# Reshaping a minibinder against a DUF2283 protein

The target is a DUF2283 domain-containing protein from Anaerolineae: MVQQLLITNHTITFDYDTLQDMLYILFEPVTGATFYEDVPDMPGIMRRYRAEDERLIGITAHNVKDRLPPGKSPEQAVRQLAQSLVEQLI

The starting binder has 69 residues: MSELEKLELKLYDLAVEIKKSGYKSKELKEEFEKVQKKFAKVAAKLGDEEAQKKTARIDKLMYTYGIVL

This is the structural model for those sequences.
Amino acid sequence: MVQQLLITNHTITFDYDTLQDMLYILFEPVTGATFYEDVPDMPGIMRRYRAEDERLIGITAHNVKDRLPPGKSPEQAVRQLAQSLVEQLI
Amino acid sequence: MSELEKLELKLYDLAVEIKKSGYKSKELKEEFEKVQKKFAKVAAKLGDEEAQKKTARIDKLMYTYGIVL
Repeated sequence: MVQQLLITNHTITFDYDTLQDMLYILFEPVTGATFYEDVPDMPGIMRRYRAEDERLIGITAHNVKDRLPPGKSPEQAVRQLAQSLVEQLI
Repeated sequence: MSELEKLELKLYDLAVEIKKSGYKSKELKEEFEKVQKKFAKVAAKLGDEEAQKKTARIDKLMYTYGIVL
């Protein structure tokens, strides 16, 4: 389910795919071909770029279940993970 | 065969090899990442309907194989 984060005056979307255990964070809509690059020292975390101009448009994470903070509802835990990744990688 | 077709075929071959390796080969994942980036840049430059169809097929390939780069 697609959800939103408000950071400063920008809305960022995130979507947790429970079937593949992947979190997709997007700073803007995907409108064309994209590519991914690993984040050094963060296995399973990658930046997503628009291929046309290499603009950073998102963050993608796998093995999300193993990264979730304890003591929260699943929805709150995923939201906190998404916020944390954005803060670390922008 | 066009450059985009060659890259598409390579990505399919690499996806098969990644699955056969049990997702344990860093070298295969790195090669997939490099080829996928080149594929995406070529597809974006072409921008035609065929390039968009191939882009969608590769997006589906990555999802189906559970490939995280």

The site spans target strands carrying M22, Y24, F35, Y36, E37, M46 and H62, along with neighboring loops. The binder meets it with helices 2 and 3 and its terminal loop. Nothing here is measured at the bench; structures and binding effects alike come from computation.

Each mutant is built on and compared with the incumbent, the best design so far. Residues belong to the binder unless marked as the target's.

## A40→E, L69→M

Which way do these replacements shift affinity?

Result: Downward; predicted affinity drops sharply. In helix 2, A40 lightly brushes target A33, T34, F35 and A51, while terminal L69 rests on target M46. The mutant has no reliable placement. Glutamate may be too large and charged for the space at 40, though methionine could contribute.

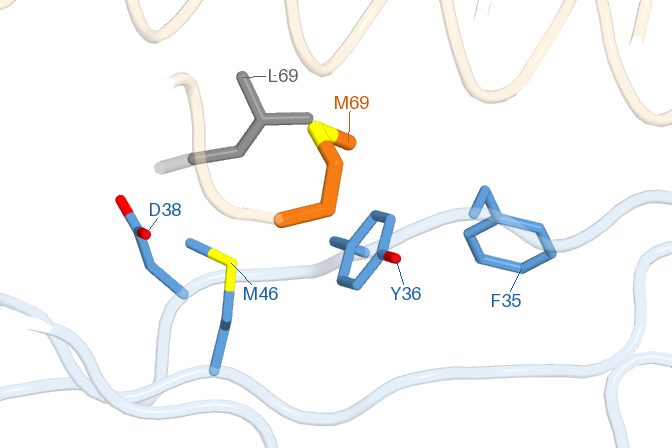
L69→M overlaid on the incumbent's pose near target Y36 and M46, with the old side chain gray, the new orange and target residues blue. The close-ups each come from a single predicted structure, whose polar contacts are dashed; the text counts only contacts that most of the models share.

## K37→Y, K41→R, V68→R

Do these changes make the binder less effective?

Result: Yes, much less effective by prediction. The helix 2 lysines K37 and K41 form salt bridges with target E37 and E54, respectively, and loop residue V68 sits against target M22, M46 and H62. No dependable pose remains. Tyrosine gives up a charge pair, and arginine at 68 may crowd the methionines.

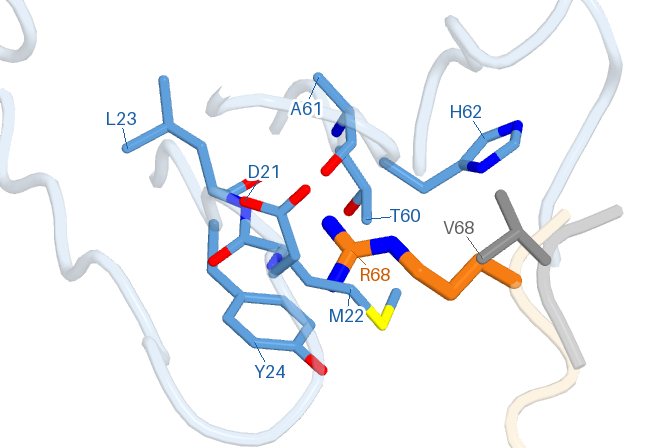
V68→R overlaid on the incumbent's pose near target M22 and H62.

## K37→D, V68→S

Would this pair hurt how the binder sticks?

Result: Yes, it is predicted to hurt badly. The model cannot place the mutant with confidence. Aspartate puts a negative charge where lysine paired with target E37, so repulsion is plausible. The serine's effect cannot be separated out.

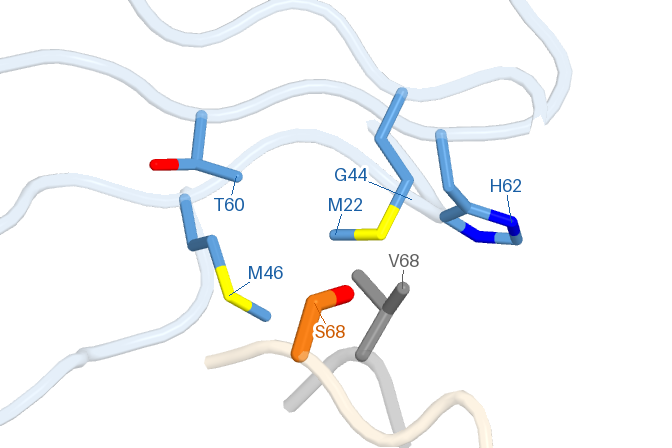
V68→S overlaid on the incumbent's pose near target M22, M46 and H62.

## M62→T, L69→I

Plainly, do these replacements help or harm binding?

Result: They harm predicted binding. M62, in helix 3, lies against target Y36, which the shorter threonine hardly reaches. I69 leaves target M46 for target G44 and H62. Elsewhere, Y63 loses its hydrogen bond to target D17, while K37 gains a salt bridge with target E54. Poorer coverage of the aromatic ring may be part of the cost.

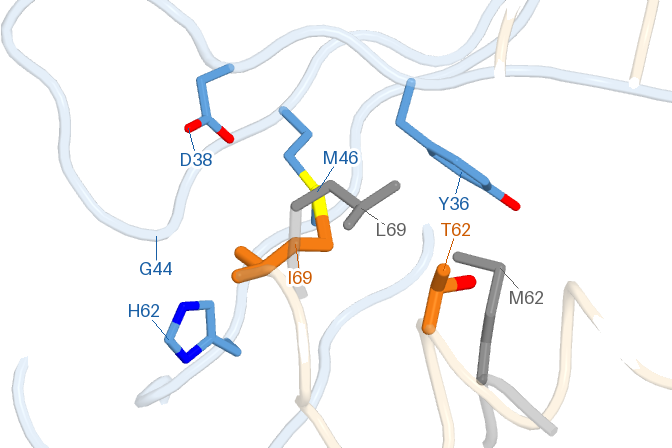
M62→T and L69→I near target Y36, G44, M46 and H62.

## A40→G, V68→E

In which direction does this pair move affinity?

Result: Downward; affinity likely falls steeply. No trustworthy pose emerges. Glycine removes A40's methyl group and may loosen helix 2, while glutamate brings a charge to V68's place beside target M22 and M46. Either could be responsible.

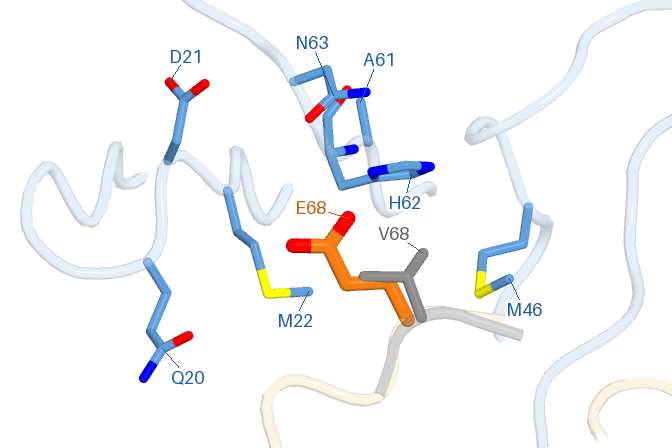
V68→E overlaid on the incumbent's pose near target M22, M46 and H62.

## K37→Q, M62→R, V68→A

Is the binder less effective with these replacements?

Result: Yes, the model expects it to be far less effective. Its placement is uncertain. Glutamine cannot keep K37's salt bridge with target E37, arginine adds charge where M62 meets target Y36, and alanine shortens position 68. Their costs cannot be told apart.

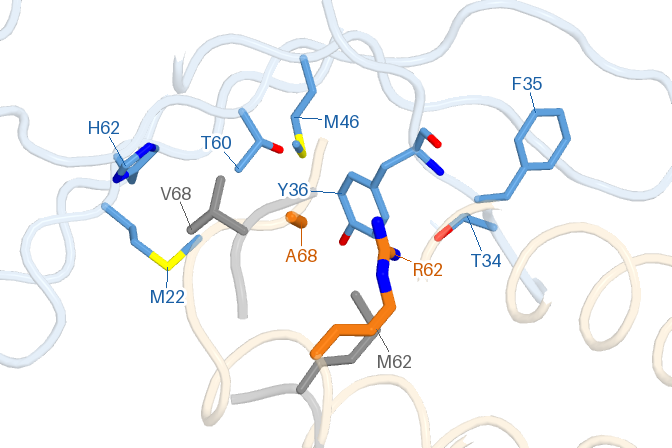
M62→R and V68→A overlaid on the incumbent's pose near target Y36, M22 and M46.

## A40→T, K41→Y, A43→F

Would these helix 2 changes hurt attachment?

Result: Yes, a severe loss is predicted. A40 and A43 both graze target A33, and K41 pairs with target E54. The mutant finds no convincing pose, perhaps because larger side chains push the helix away while tyrosine forfeits the salt bridge.

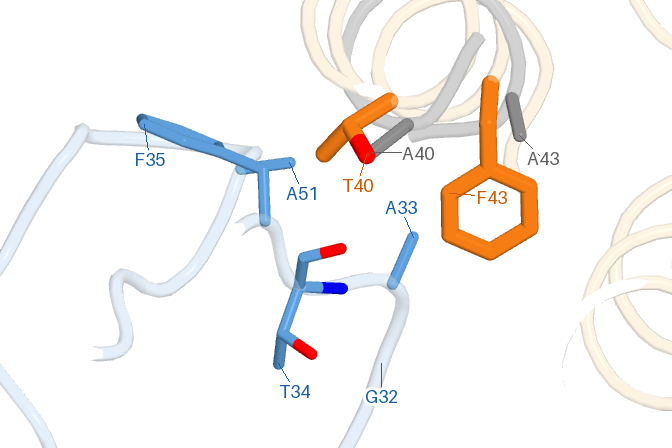
A40→T and A43→F overlaid on the incumbent's pose near target A33, T34 and F35.

## A44→N, G66→T, V68→L

Do these changes help binding or harm it?

Result: They harm it, in the model. In helix 2, N44 keeps alanine's contact with target E52 but loses target A51. In the loop, a glancing contact at 66 moves from target Q20 to target H62, and L68 holds none of valine's contacts steadily. K37 also trades target E37 for target E54. Extra bulk may displace the loop.

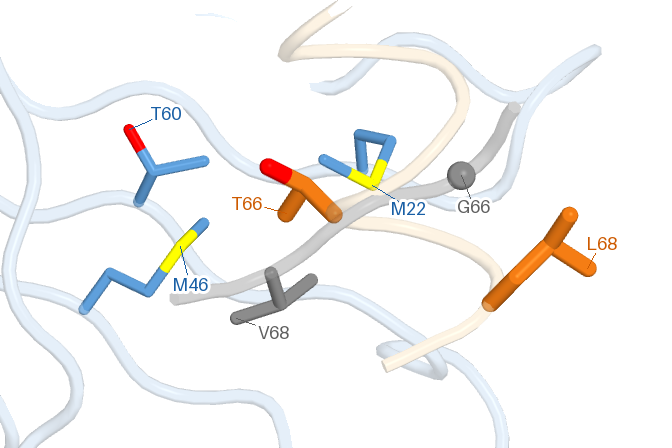
G66→T and V68→L near target M22, M46 and T60, with the old binder overlaid on the new pose.

## E33→V, K37→T

Where does this pair send affinity?

Result: Downward; computed affinity drops greatly. E33, in helix 2, hydrogen-bonds to the backbone of target D38, despite their like charges. K37 lies on target F35 and pairs with target E37. No credible pose survives. Both new side chains are short and β-branched, so they probably lack the reach and may weaken the helix.

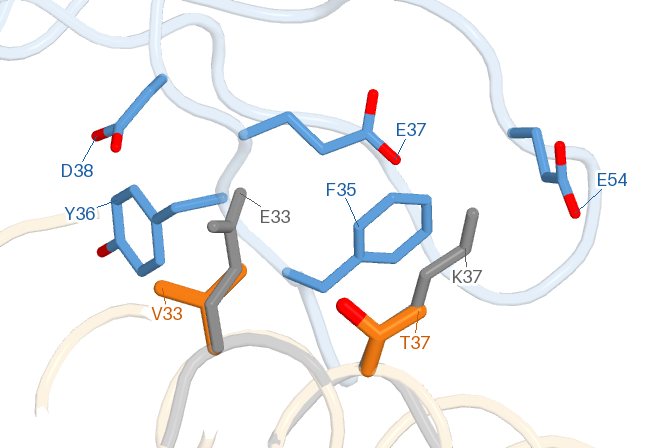
E33→V and K37→T overlaid on the incumbent's pose near target F35, E37 and D38.

## A51→G, Q52→V, Y63→A

Do these helix 3 replacements make the binder less effective?

Result: No, it is predicted to be far more effective. Neither A51 nor Q52 has a steady target contact. Now V52 nestles against target V30, T31 and G32, and G51 skims target G32 and A33. A63 gives up tyrosine's hydrogen bonds to target D17 and Q20, keeping only light contact with the latter. Q36 shifts its hydrogen bond from the backbone of target T34 to that of target Y36.

Glycine plausibly lets the helix approach the target loop, where valine supplies a nonpolar surface, but no replacement is tested alone. This mutant becomes the incumbent, and all three carry forward.

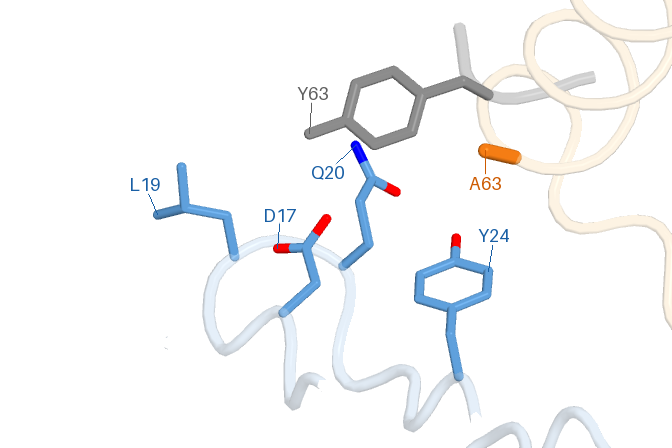
Y63→A near target D17, Q20 and Y24.

## E33→Q, V52→L

Would these substitutions hurt the binder's hold?

Result: No, likely no real effect. Q33 stays against target E37, removes the like-charge pairing with target E37 and D38, and hydrogen-bonds to the latter's backbone. L52 covers the same three target residues as valine. Both appear tolerated, but the incumbent stays.

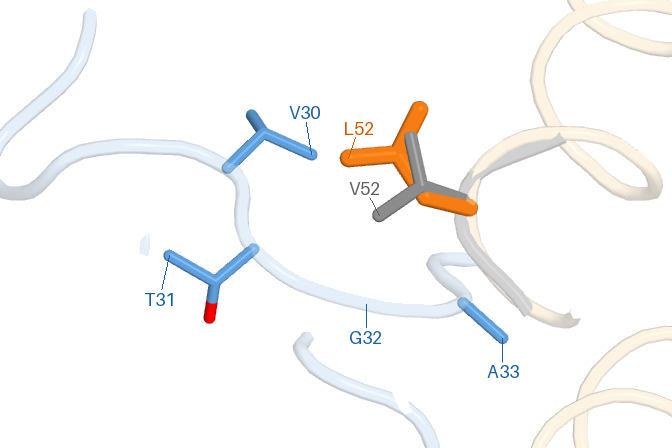
V52→L near target V30, T31, G32 and A33.

## A40→P, D48→G

Is this pair a help or a harm to binding?

Result: A large harm, by prediction. A40 now rests on target F35, while D48, in helix 3, contacts target T31 and forms a salt bridge with target R50. The mutant cannot be placed reliably. Proline probably distorts helix 2, and glycine removes the charge pair.

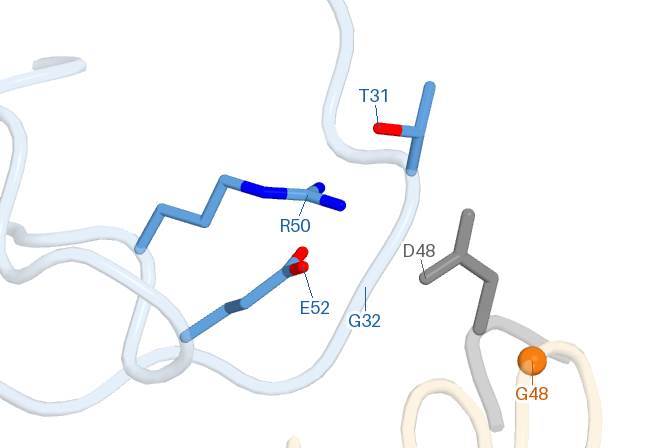
D48→G overlaid on the incumbent's pose near target T31, R50 and E52.

## D59→T, V68→S

Which way does affinity move with these replacements?

Result: Upward; affinity likely rises. D59, in helix 3, lies on target Y36 and pairs with target R48. Threonine loses that salt bridge but contacts both target Y24 and Y36, hydrogen-bonding to the latter. Its methyl and hydroxyl seem well suited to tyrosines. S68 keeps the contacts valine has in the incumbent, target G44 and H62.

The new contacts point to threonine, without isolating it. Serine's acceptability here also suggests that K37→D drives their earlier joint loss, although the background differs. Both replacements enter the new incumbent.

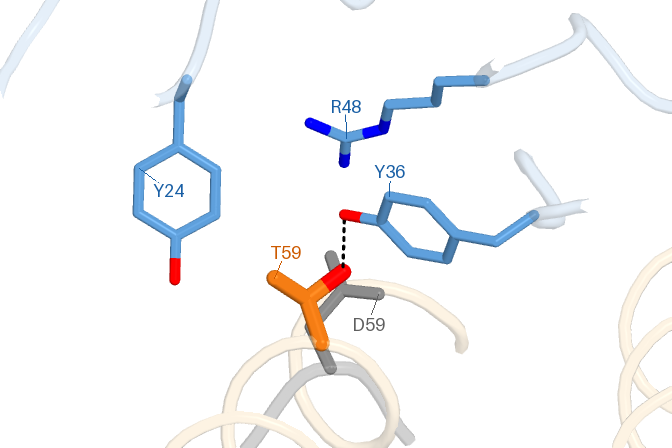
D59→T near target Y24, Y36 and R48.

## A40→Q, K41→I

Does this pair leave the binder less effective?

Result: Yes, far less effective in the model. K41 forms a salt bridge with target E54 and a hydrogen bond to the backbone of target A51. Isoleucine's side chain can do neither, and glutamine may not fit where A40 meets target F35. No firm pose is found.

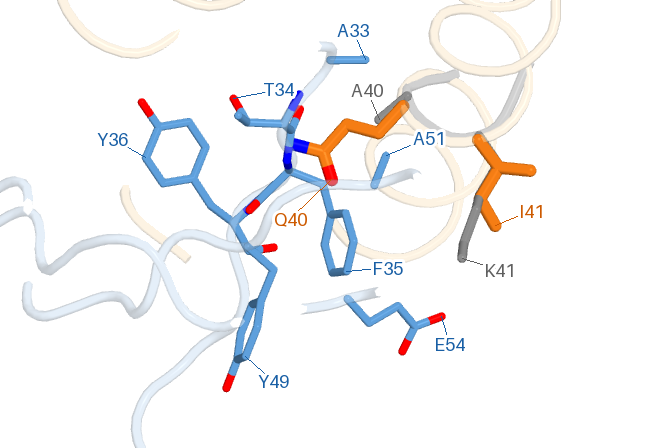
A40→Q and K41→I overlaid on the incumbent's pose near target F35, A51 and E54.

## Q36→I, T64→N, G66→Q

Would these replacements hurt how the binder holds on?

Result: Yes, they are expected to hurt greatly. Q36, in helix 2, lies against target F35 and Y36 and hydrogen-bonds to the latter's backbone. T64, in helix 3, and loop residue G66 only brush target Q20 and H62, respectively. The pose becomes unreliable, possibly because isoleucine cannot supply that hydrogen bond.

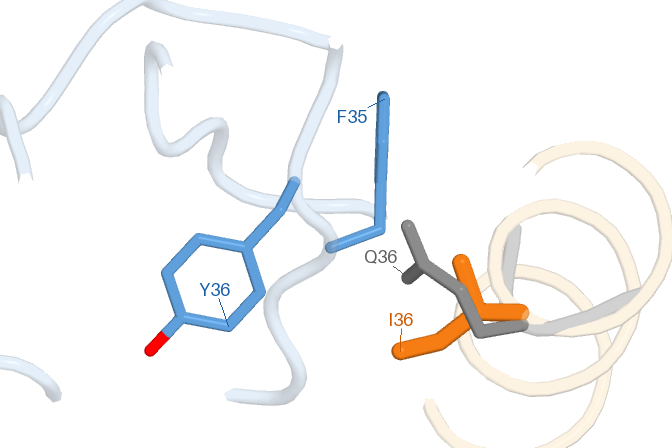
Q36→I overlaid on the incumbent's pose near target F35 and Y36.

## A43→K, A44→S

Simply put, do these changes help or harm?

Result: They harm predicted binding severely. Both helix 2 alanines graze target A33, and A44 also grazes target A51 and E52. The mutant has no dependable placement. Such faint contacts do not explain the loss, though crowding or a less stable helix might.

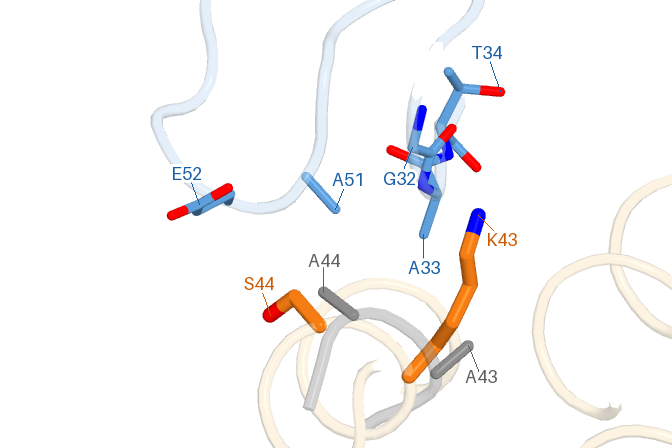
A43→K and A44→S overlaid on the incumbent's pose near target A33, A51 and E52.

## G51→A, V52→L

In which direction does this pair shift affinity?

Result: Downward; predicted affinity falls a long way. A51 loses glycine's light contact with target G32 and A33. L52 touches those two instead of valine's target V30, T31 and G32, and D48 loses target T31 and R50. Since leucine is tolerated in an earlier mutant, the methyl at 51 is the likelier cause, perhaps by holding the helix off the target loop.

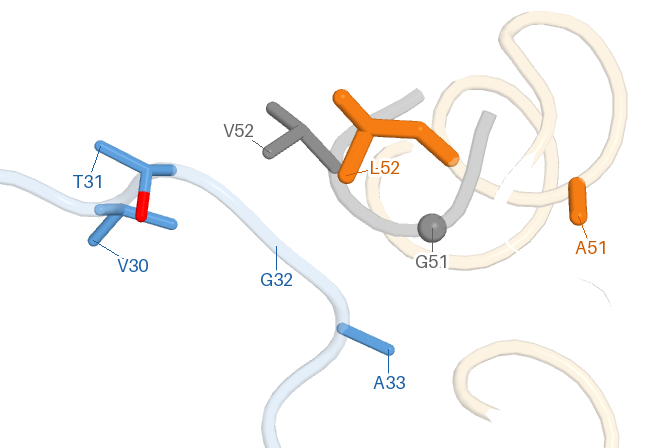
G51→A and V52→L near target V30, T31, G32 and A33.

## What this target wants

The best design carries A51→G, Q52→V, D59→T, Y63→A and V68→S. It has a confidently modelled interface and is predicted to bind far better than the start.

Its sequence is: MSELEKLELKLYDLAVEIKKSGYKSKELKEEFEKVQKKFAKVAAKLGDEEGVKKTARITKLMATYGISL

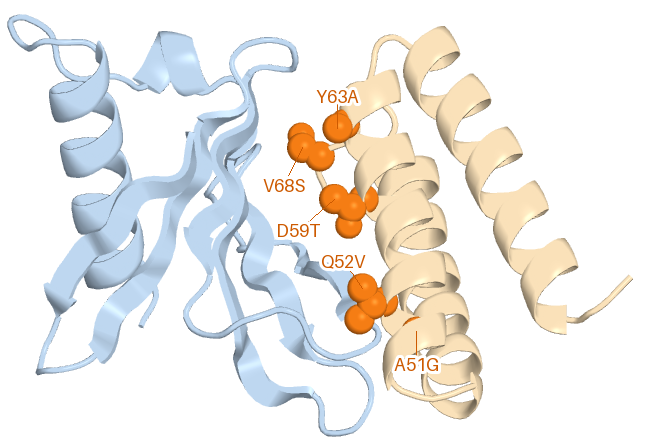
The final complex, with the target pale blue, the binder pale orange and side chains that differ from the start as orange spheres.

On helix 2, the predictions favor Q36 for hydrogen bonding to the target backbone, and lysines at 37 and 41 for target E37 and E54. They favor alanine at 40, against target F35, and at 43 and 44. Position 33 accepts glutamate or glutamine.

On helix 3, they favor glycine at 51 and a nonpolar residue at 52 against target V30 to G32, with D48 pairing with target R50. T59 suits target Y24 and Y36, while M62 and terminal L69 cover target Y36 and M46. Small residues suffice at 63 and 68.

The predictions argue against losing the lysine charges, replacing the close-lying alanines or adding a side chain at 51. Because every mutant combines replacements, these preferences for individual positions remain inferences.